# Mutating a nanobody against an EVE domain protein

The target is an EVE domain-containing protein from Gammaproteobacteria, or possibly one domain of it. Its binding site spans loops, strands and helices, mixing acidic side chains with nonpolar ones.

Target sequence: MAKWLVKTEPSECGIDDFARQPEGVIPWDGVRNYQARNFLAQMQEGDLVFIYHSSCKRIGIAGIVRVVKSAYPDPSQFNPESPYYDPKSTAEKPRWQAVDLQFERKLPALIPLDSLKAMPELSELALVRRGSRLSVMPVSDAEWQQILHLVD

The binder is a nanobody (VHH) of 126 residues, with binding loops CDR1, CDR2 and CDR3.

Starting sequence: EVQLVESGGGLVQPGGSLRLSCAASGFSSIYDYSIHWVRRAPGKGEELVARIIPYLGATYYADSVKGRFTISADISKNTAYLQMNSLRVEDTAVYYCARGAGNPGGGPDPPPPDHWGQGTLVTVSS

Co-folded model of the target and the binder:
């Protein structure tokens, strides 16, 4: 079981959207960075994912979701009305992927970015490295446990 | 052409209620999009007040309006609503309806809403 982190603006979709429908499925679509897309393609059903709230008042890790469907072509790339439309994508060679996520757990307290940056054990995590814009990233088992120790 | 038409604004006393409507046309359904209510008060910037993504069943509210405002959508009428209760003087603003993408994986920098209404004025004054 691999571990991941995804970034989102909670006004678009945050941990509370998952928590309101814990048996529901939310497609994680709209990813348009090649590195992030490649990480989505590696996700497997049962993998765990931190939801990181960004571009908002309270920035940090807010909860955990589970992968319930592995990567498939992101339908928004084919819709000309979508801002995520890609005219270079075809059904035969789709450029972009989505996964389906389901609520696992809301953390008892949001873990602020500053707390994560203060941990030398996380120095290799893309989230805390200066200048990183990556919205989907792997989290090692050791990093995952270190992060959870902040709130468990 | 995509159009969003706001209605329901007006003058109301503190503690009162208003219901804003955002009638959409020019695209198949609001079900597939994010519908935002954004307000702009004199001398202040834009504030996202509430957002609904009907196909996800997802809603968002600014802290300043939580518990007082309710966003909803009637898909059969292609219309979103903002029910504003317990209104305060500081809620005075022009309220705009806007269409966003509604794609959760768009990351920390989603594209801005691509279509906006012309706004409806809400004045809360005794």
């Amino acid at each position: 079981m691999a571990k991941w982190l995804v970034k989102t603006e909670p006004s678009e979709c945050g941990i509370d959207d998952f928590a309101r429908q814990p048996e529901g499925v939310i497609p994680w679509d709209g990813v348009r960075n090649y590195q992030a897309r490649n990480f989505l393609a590696q996700m497997q059903e049962g993998d765990l994912v931190f939801i990181y709230h960004s571009s908002c008042k309270r920035i940090g890790i807010a909860g955990i979701v589970r992968v319930v469907k592995s990567a498939y072509p992101d339908p928004s790339q084919f819709n000309p009305e979508s801002p995520y439309y890609d005219p270079k994508s075809t059904a035969e060679k789709p450029r972009w992927q989505a996964v389906d996520l389901q609520f696992e757990r809301k953390l008892p307290a949001l873990i602020p970015l500053d707390s994560l940056k203060a941990m030398p054990e996380l120095s290799e995590l893309a989230l805390v490295r200066r200048g990183s814009r990556l919205s989907v990233m792997p989290v090692s088992d050791a990093e995952w446990q270190q992060i959870l120790h902040l709130v468990d | 052409e995509v159009q969003l038409v706001e209605s329901g604004g007006g003058l109301v006393q503190p503690g009162g209620s208003l219901r804003l409507s955002c009638a959409a046309s020019g695209f198949s359904s609001i079900y597939d999009y994010s519908i935002h209510w954004v307000r702009r008060a004199p001398g202040k910037g834009e504030e996202l007040v509430a957002r609904i993504i009907p196909y996800l069943g997802a809603t968002y509210y600014a802290d300043s309006v939580k518990g007082r405002f309710t966003i909803s959508a009637d898909i059969s009428k292609n219309t979103a609503y903002l029910q504003m209760n317990s209104l305060r003087v500081e809620d005075t603003a022009v309220y705009y309806c806007a269409r966003g993408a509604g794609n959760p994986g768009g990351g920390p920098d989603p594209p801005p809403p691509d279509h906006w209404g012309q706004g409806t004025l809400v004045t809360v004054s005794s």

All structures and outcomes here are computed predictions, with no experiment behind them. Residues are numbered sequentially along each chain, not by an antibody scheme. Each candidate is made from and compared with the baseline, the best design so far.

## N103L

Problem: In CDR3, binder N103 hydrogen-bonds to target D29 and rests against target D29 and Y84. What does leucine do here?

Solution: Predicted affinity falls, and the model cannot place the candidate reliably. Leucine is similar in size but lacks asparagine's amide, so it probably leaves the aspartate without a polar partner.

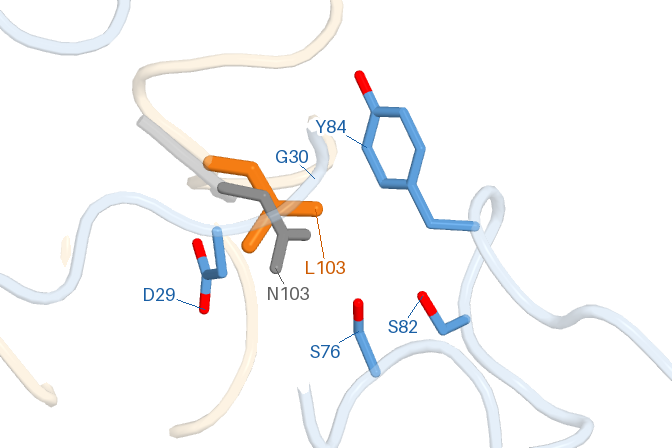
N103L near target D29 and Y84, with the old side chain gray, the new one orange and target residues blue. In every panel, a dashed line is a polar contact in that particular model; a bond that most other predictions lack is treated as absent in the text.

## G105W

Problem: Binder G105, in CDR3, shares a backbone-to-backbone hydrogen bond with target D29. How does tryptophan compare?

Solution: The mutation is predicted to be very harmful, and no dependable pose emerges. The backbone pairing may need a close approach or a loop shape that a side chain obstructs.

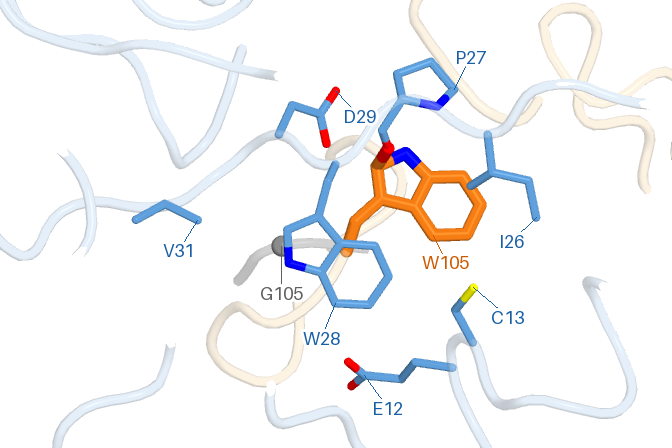
G105W beside target I26, W28 and D29.

## I53H

Problem: Binder I53, in CDR2, only grazes target E12. What follows when it becomes histidine?

Solution: This candidate is expected to be a weaker binder, with an uncertain placement. So faint a contact explains little, though isoleucine may help support the loop.

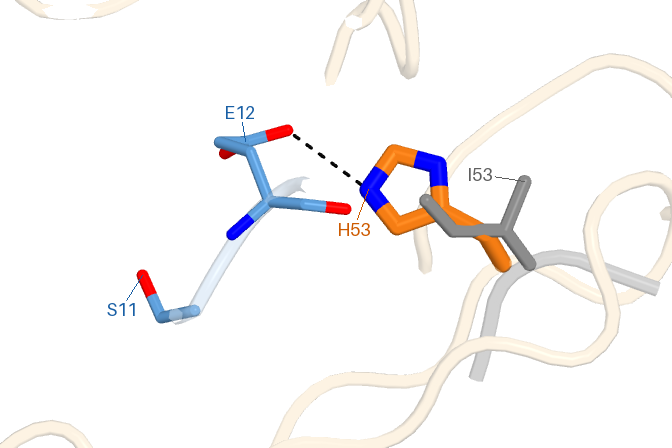
I53H with target S11 and E12.

## Y33K

Problem: In CDR1, binder Y33 hydrogen-bonds to target E81. What is the effect of lysine?

Solution: The predicted effect is strongly negative, and the model settles on no clear arrangement. Lysine could in principle pair with glutamate, but tyrosine's rigid ring may position its donor in a way a flexible chain cannot.

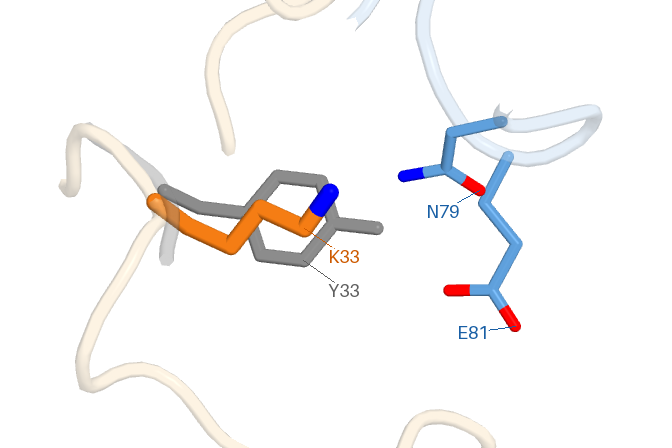
Y33K laid onto the earlier design's pose, near target N79 and E81.

## G105S/P111E

Problem: Binder G105 bonds to the backbone of target D29, while binder P111, also in CDR3, lies against target P83 and Y84. How do serine and glutamate fare?

Solution: Predicted affinity falls sharply, with no trustworthy pose. Serine may restrict the loop, and glutamate would put a charge against two rings on an already acidic surface. Either mutation could be responsible.

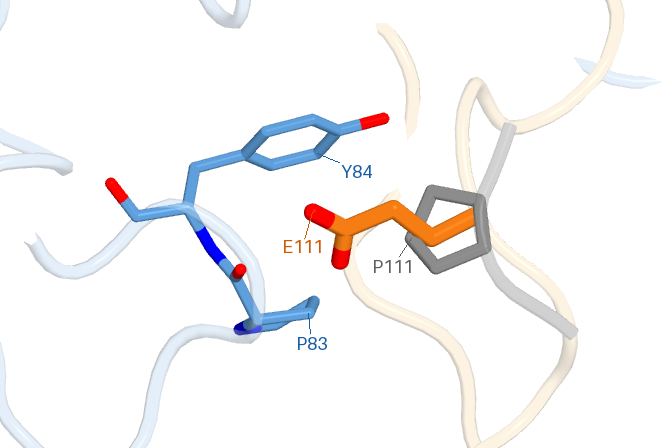
P111E laid onto the earlier design's pose, beside target P83 and Y84.

## N103G/G105P

Problem: Binder N103 and G105 both hydrogen-bond to target D29, and the asparagine also touches target Y84. What happens with glycine at 103 and proline at 105?

Solution: The pair is predicted to be very harmful, and its contacts cannot be read reliably. Glycine has no side-chain amide and proline no backbone NH, so both links to the aspartate may be lost.

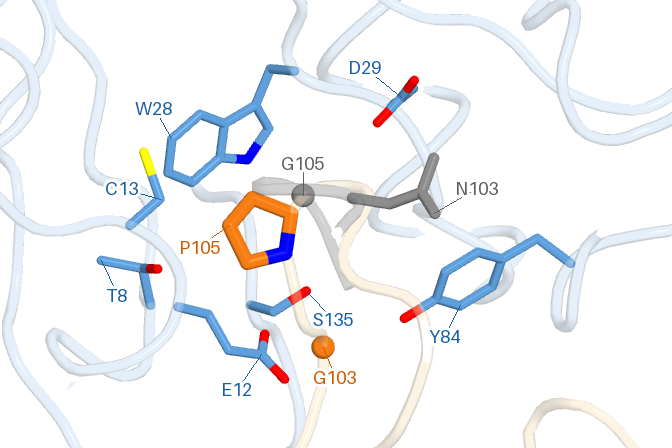
N103G/G105P near target W28, D29 and Y84.

## G105F/P108L

Problem: Binder G105 pairs with target D29. Further along CDR3, P108 contacts target K7 and bonds through its backbone to target S55. What do phenylalanine and leucine bring?

Solution: The candidate is expected to be a much weaker binder and has no well-defined pose. Every candidate replacing G105 has fared badly, which suggests a need for glycine, although the share due to P108L is unknown.

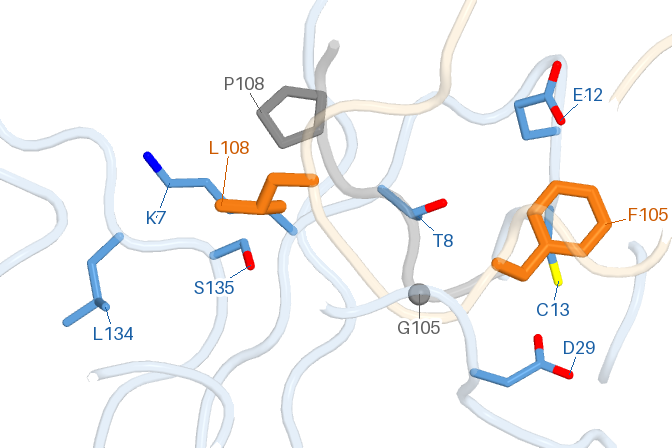
G105F/P108L laid onto the earlier design's pose, near target K7, C13 and D29.

## A58L/A101W

Problem: The baseline is still the starting design. Its A58, in CDR2, touches target D17, and its A101, in CDR3, touches target P83 and Y84. What comes of enlarging them to leucine and tryptophan?

Solution: Predicted affinity rises sharply, and this candidate becomes the baseline. Binder L58 keeps target D17 and reaches target I26, while binder W101 lies along target E81, S82 and P83. Both plausibly bury more surface than alanine, but neither mutation is tested alone.

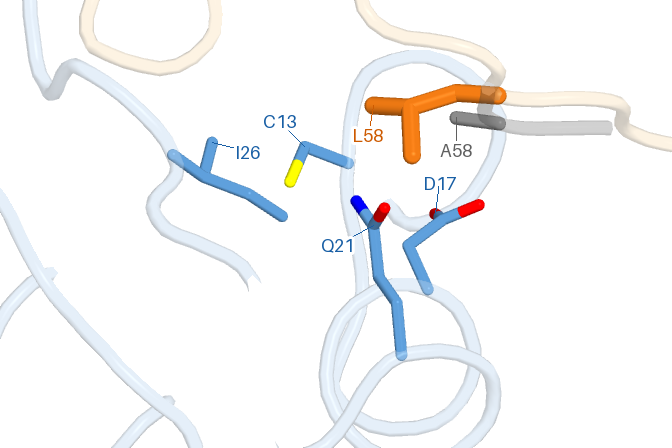
A58L among target C13, D17, Q21 and I26.

## L56Y/N103P

Problem: Binder L56, in CDR2, sits against target P27, and binder N103 engages target D29 and Y84. How does the design respond to tyrosine and proline?

Solution: The predicted effect is strongly negative, leaving the placement unresolved. Like leucine before it, proline at 103 removes the hydrogen-bonding side chain. It may also bend the loop, and tyrosine may crowd its neighbors.

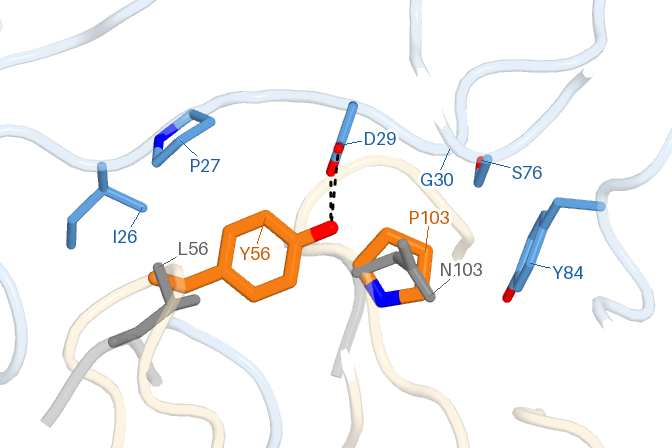
L56Y/N103P with target P27, D29 and Y84.

## L58R

Problem: Binder L58 contacts both acidic D17 and nonpolar I26 on the target. What does arginine do between them?

Solution: It is predicted to be very harmful, and no convincing complex forms in the model. The spot probably favors a nonpolar side chain. Binder R51 also pairs with target D17 already, so a second arginine might compete with it.

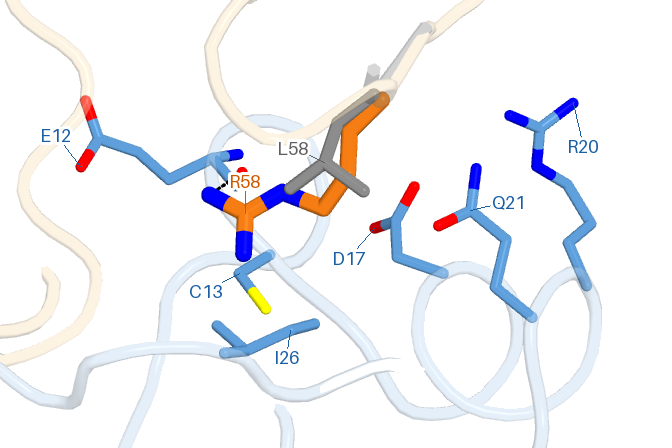
L58R near target D17, R20 and I26.

## P104M/P110R

Problem: In CDR3, binder P104 nestles against target C13, I26 and W28, and binder P110 against target E9 and E12. What if they become methionine and arginine?

Solution: Predicted affinity falls. Binder M104 keeps the same neighbors and adds a backbone hydrogen bond to target D29. Target E12 gains a salt bridge from binder R110 and packing from binder R51. However, binder G106 loses its backbone bond to target D29. The prolines may hold a loop shape worth more than the added contacts.

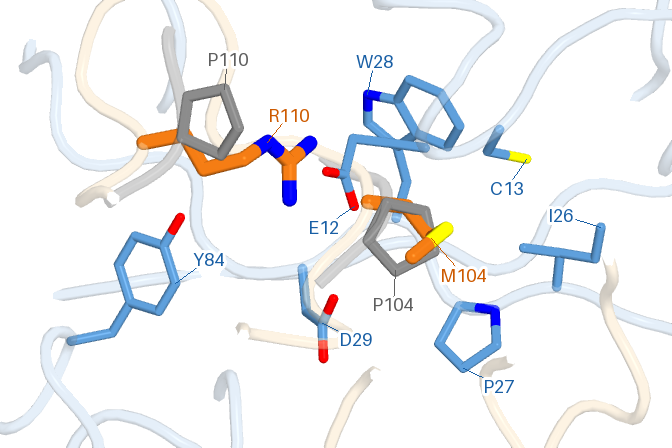
P104M/P110R with target E12, C13, I26, W28 and D29.

## P108G

Problem: In the baseline, the backbone of binder P108 hydrogen-bonds to target S55. What is the effect of glycine?

Solution: The mutation is predicted to be helpful and is carried forward. Binder G108 only brushes target K7, T8, E9 and S54, but its neighbor G107 gains a backbone-to-backbone hydrogen bond with target E9. Removing the proline ring probably frees the loop to make this pairing.

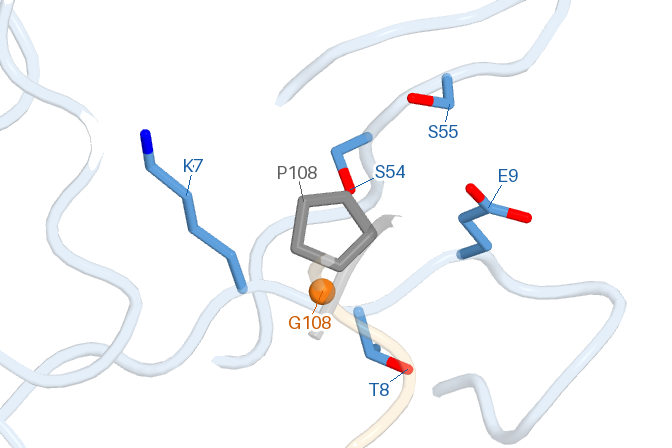
P108G beside target K7, T8, E9, S54 and S55.

## W101A/P110G

Problem: Binder W101 now rests on target P83, and binder P110 on target E9 and E12. What results from trimming them to alanine and glycine?

Solution: A much weaker binder is expected. Binder A101 touches target P83 and Y84, while binder G110 merely skims that tyrosine. Binder G107 loses its bond to target E9, and binder P111 its contact with target P83. New hydrogen bonds, from binder S28 and Y33 to target E81 and from binder H36 to target E12, do not compensate. CDR3 seems to shift, though the two mutations' effects cannot be separated.

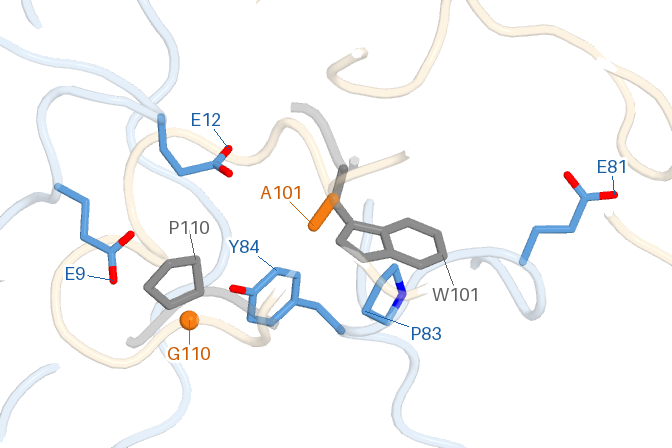
W101A/P110G near target E9, E12, P83 and Y84.

## R99K

Problem: Binder R99, at the start of CDR3, has no lasting contact with the target. How does lysine, with the same charge, compare?

Solution: Predicted affinity falls steeply. Lysine makes no stable contact either, so the interface does not explain the result. Arginine may support the loop from within the nanobody.

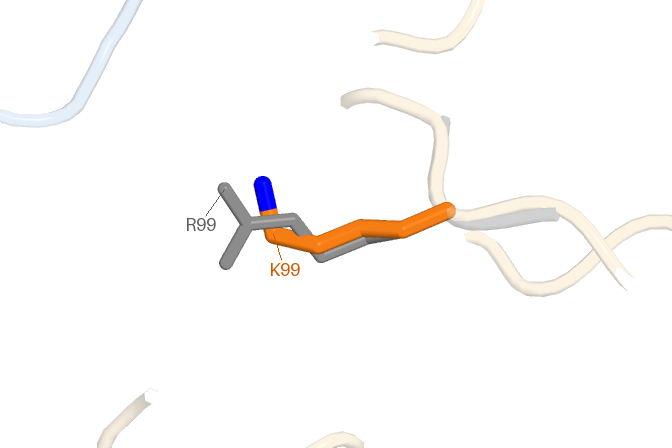
R99K, with no target residue close enough to be drawn.

## P110H

Problem: Binder P110 lies against target E9 and E12. What happens when histidine replaces it as the only mutation?

Solution: The predicted effect is strongly negative. Histidine keeps both neighbors, and binder R51, Y55 and W101 gain contacts with target E12, D29 and S82, respectively. Yet binder Y60 leaves target P10, and binder G107 again loses target E9. Every candidate replacing P110 loses a backbone bond nearby, suggesting that this proline sets the loop's path.

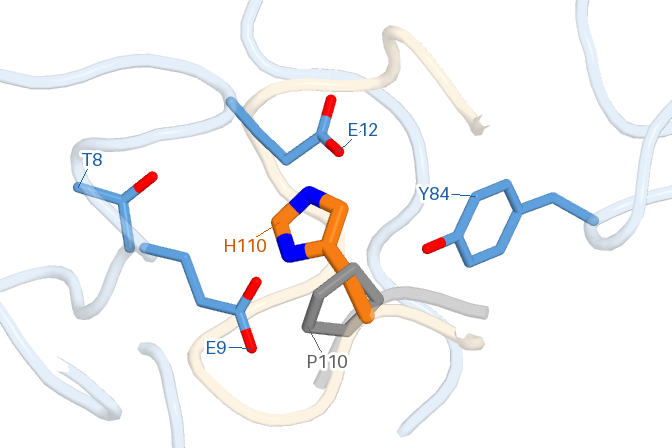
P110H with target T8, E9, E12 and Y84.

## Y55K

Problem: Binder Y55, in CDR2, makes only glancing contact with target D29. What does lysine do here?

Solution: The predicted effect is positive, and Y55K joins the baseline. Lysine has no persistent target partner, so contacts do not account for the gain. Its positive charge may suit the acidic surface from a distance.

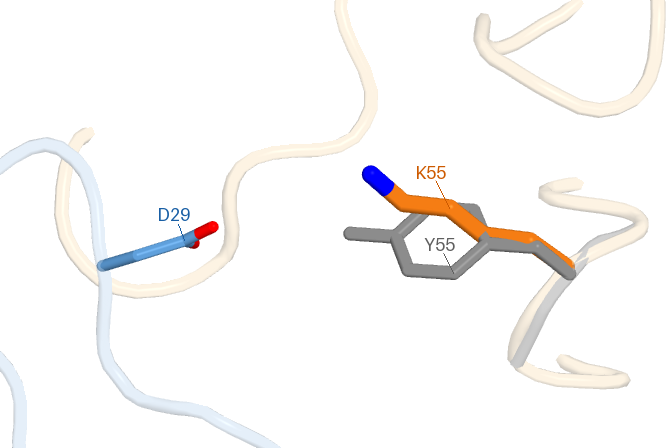
Y55K near target D29.

## G108T

Problem: Binder G108 lightly touches target K7, T8, E9 and S54. How does threonine fare in its place?

Solution: The mutation is predicted to be harmful, so glycine stays. Threonine does make contact with target K7 and S135, but like proline it restricts the backbone, which may cost more than the packing returns.

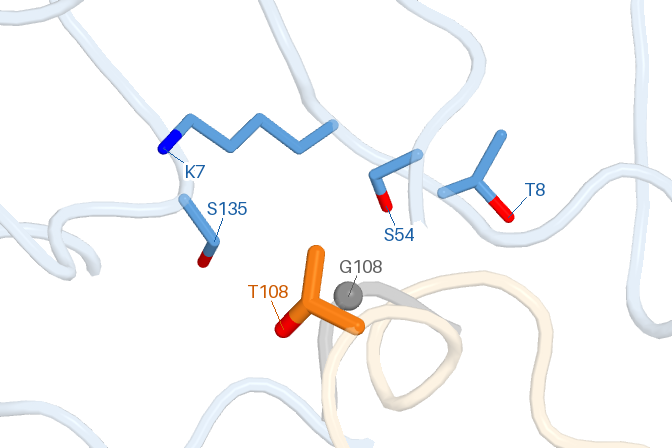
G108T beside target K7, T8, S54 and S135.

## Y55K/A58L/A101W/P108G

The best design overall carries these four mutations and is expected to be a much stronger binder than the start. Its interface is predicted with confidence.

Final sequence: EVQLVESGGGLVQPGGSLRLSCAASGFSSIYDYSIHWVRRAPGKGEELVARIIPKLGLTYYADSVKGRFTISADISKNTAYLQMNSLRVEDTAVYYCARGWGNPGGGGDPPPPDHWGQGTLVTVSS

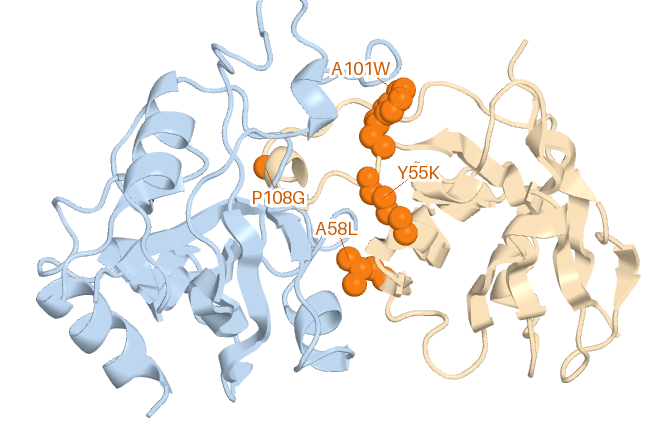
The final complex, with the target pale blue, the binder pale orange and the side chains that differ from the start as orange spheres.

## What this target wants from a binder

The predictions favor a CDR3 that presents its backbone to the target. Binder G105 and G106 pair with target D29, and binder G107 with target E9, apparently helped by glycine at 108. Binder N103 adds an amide for target D29. Prolines supply packing and probably shape: binder P104 against target C13, I26 and W28, binder P110 against target E9 and E12, and binder P111 against target P83 and Y84.

Larger nonpolar side chains are favored as a pair at binder 58 and 101, with leucine reaching target I26 and tryptophan covering target P83. Binder Y33 is preferred to lysine as the partner of target E81. In CDR2, R51 forms a salt bridge with target D17, L56 meets target P27, and Y60 meets target P10 and S11, though none of these is varied alone. Away from direct contact, the predictions favor lysine at binder 55 and arginine at 99.

They disfavor side chains at binder 105, loss of the amide at 103, histidine at 53, arginine at 58 and replacement of P110. On this acidic site, added positive charge or extra contacts appear to be a poor trade when they disturb nonpolar packing or the backbone hydrogen bonds of CDR3.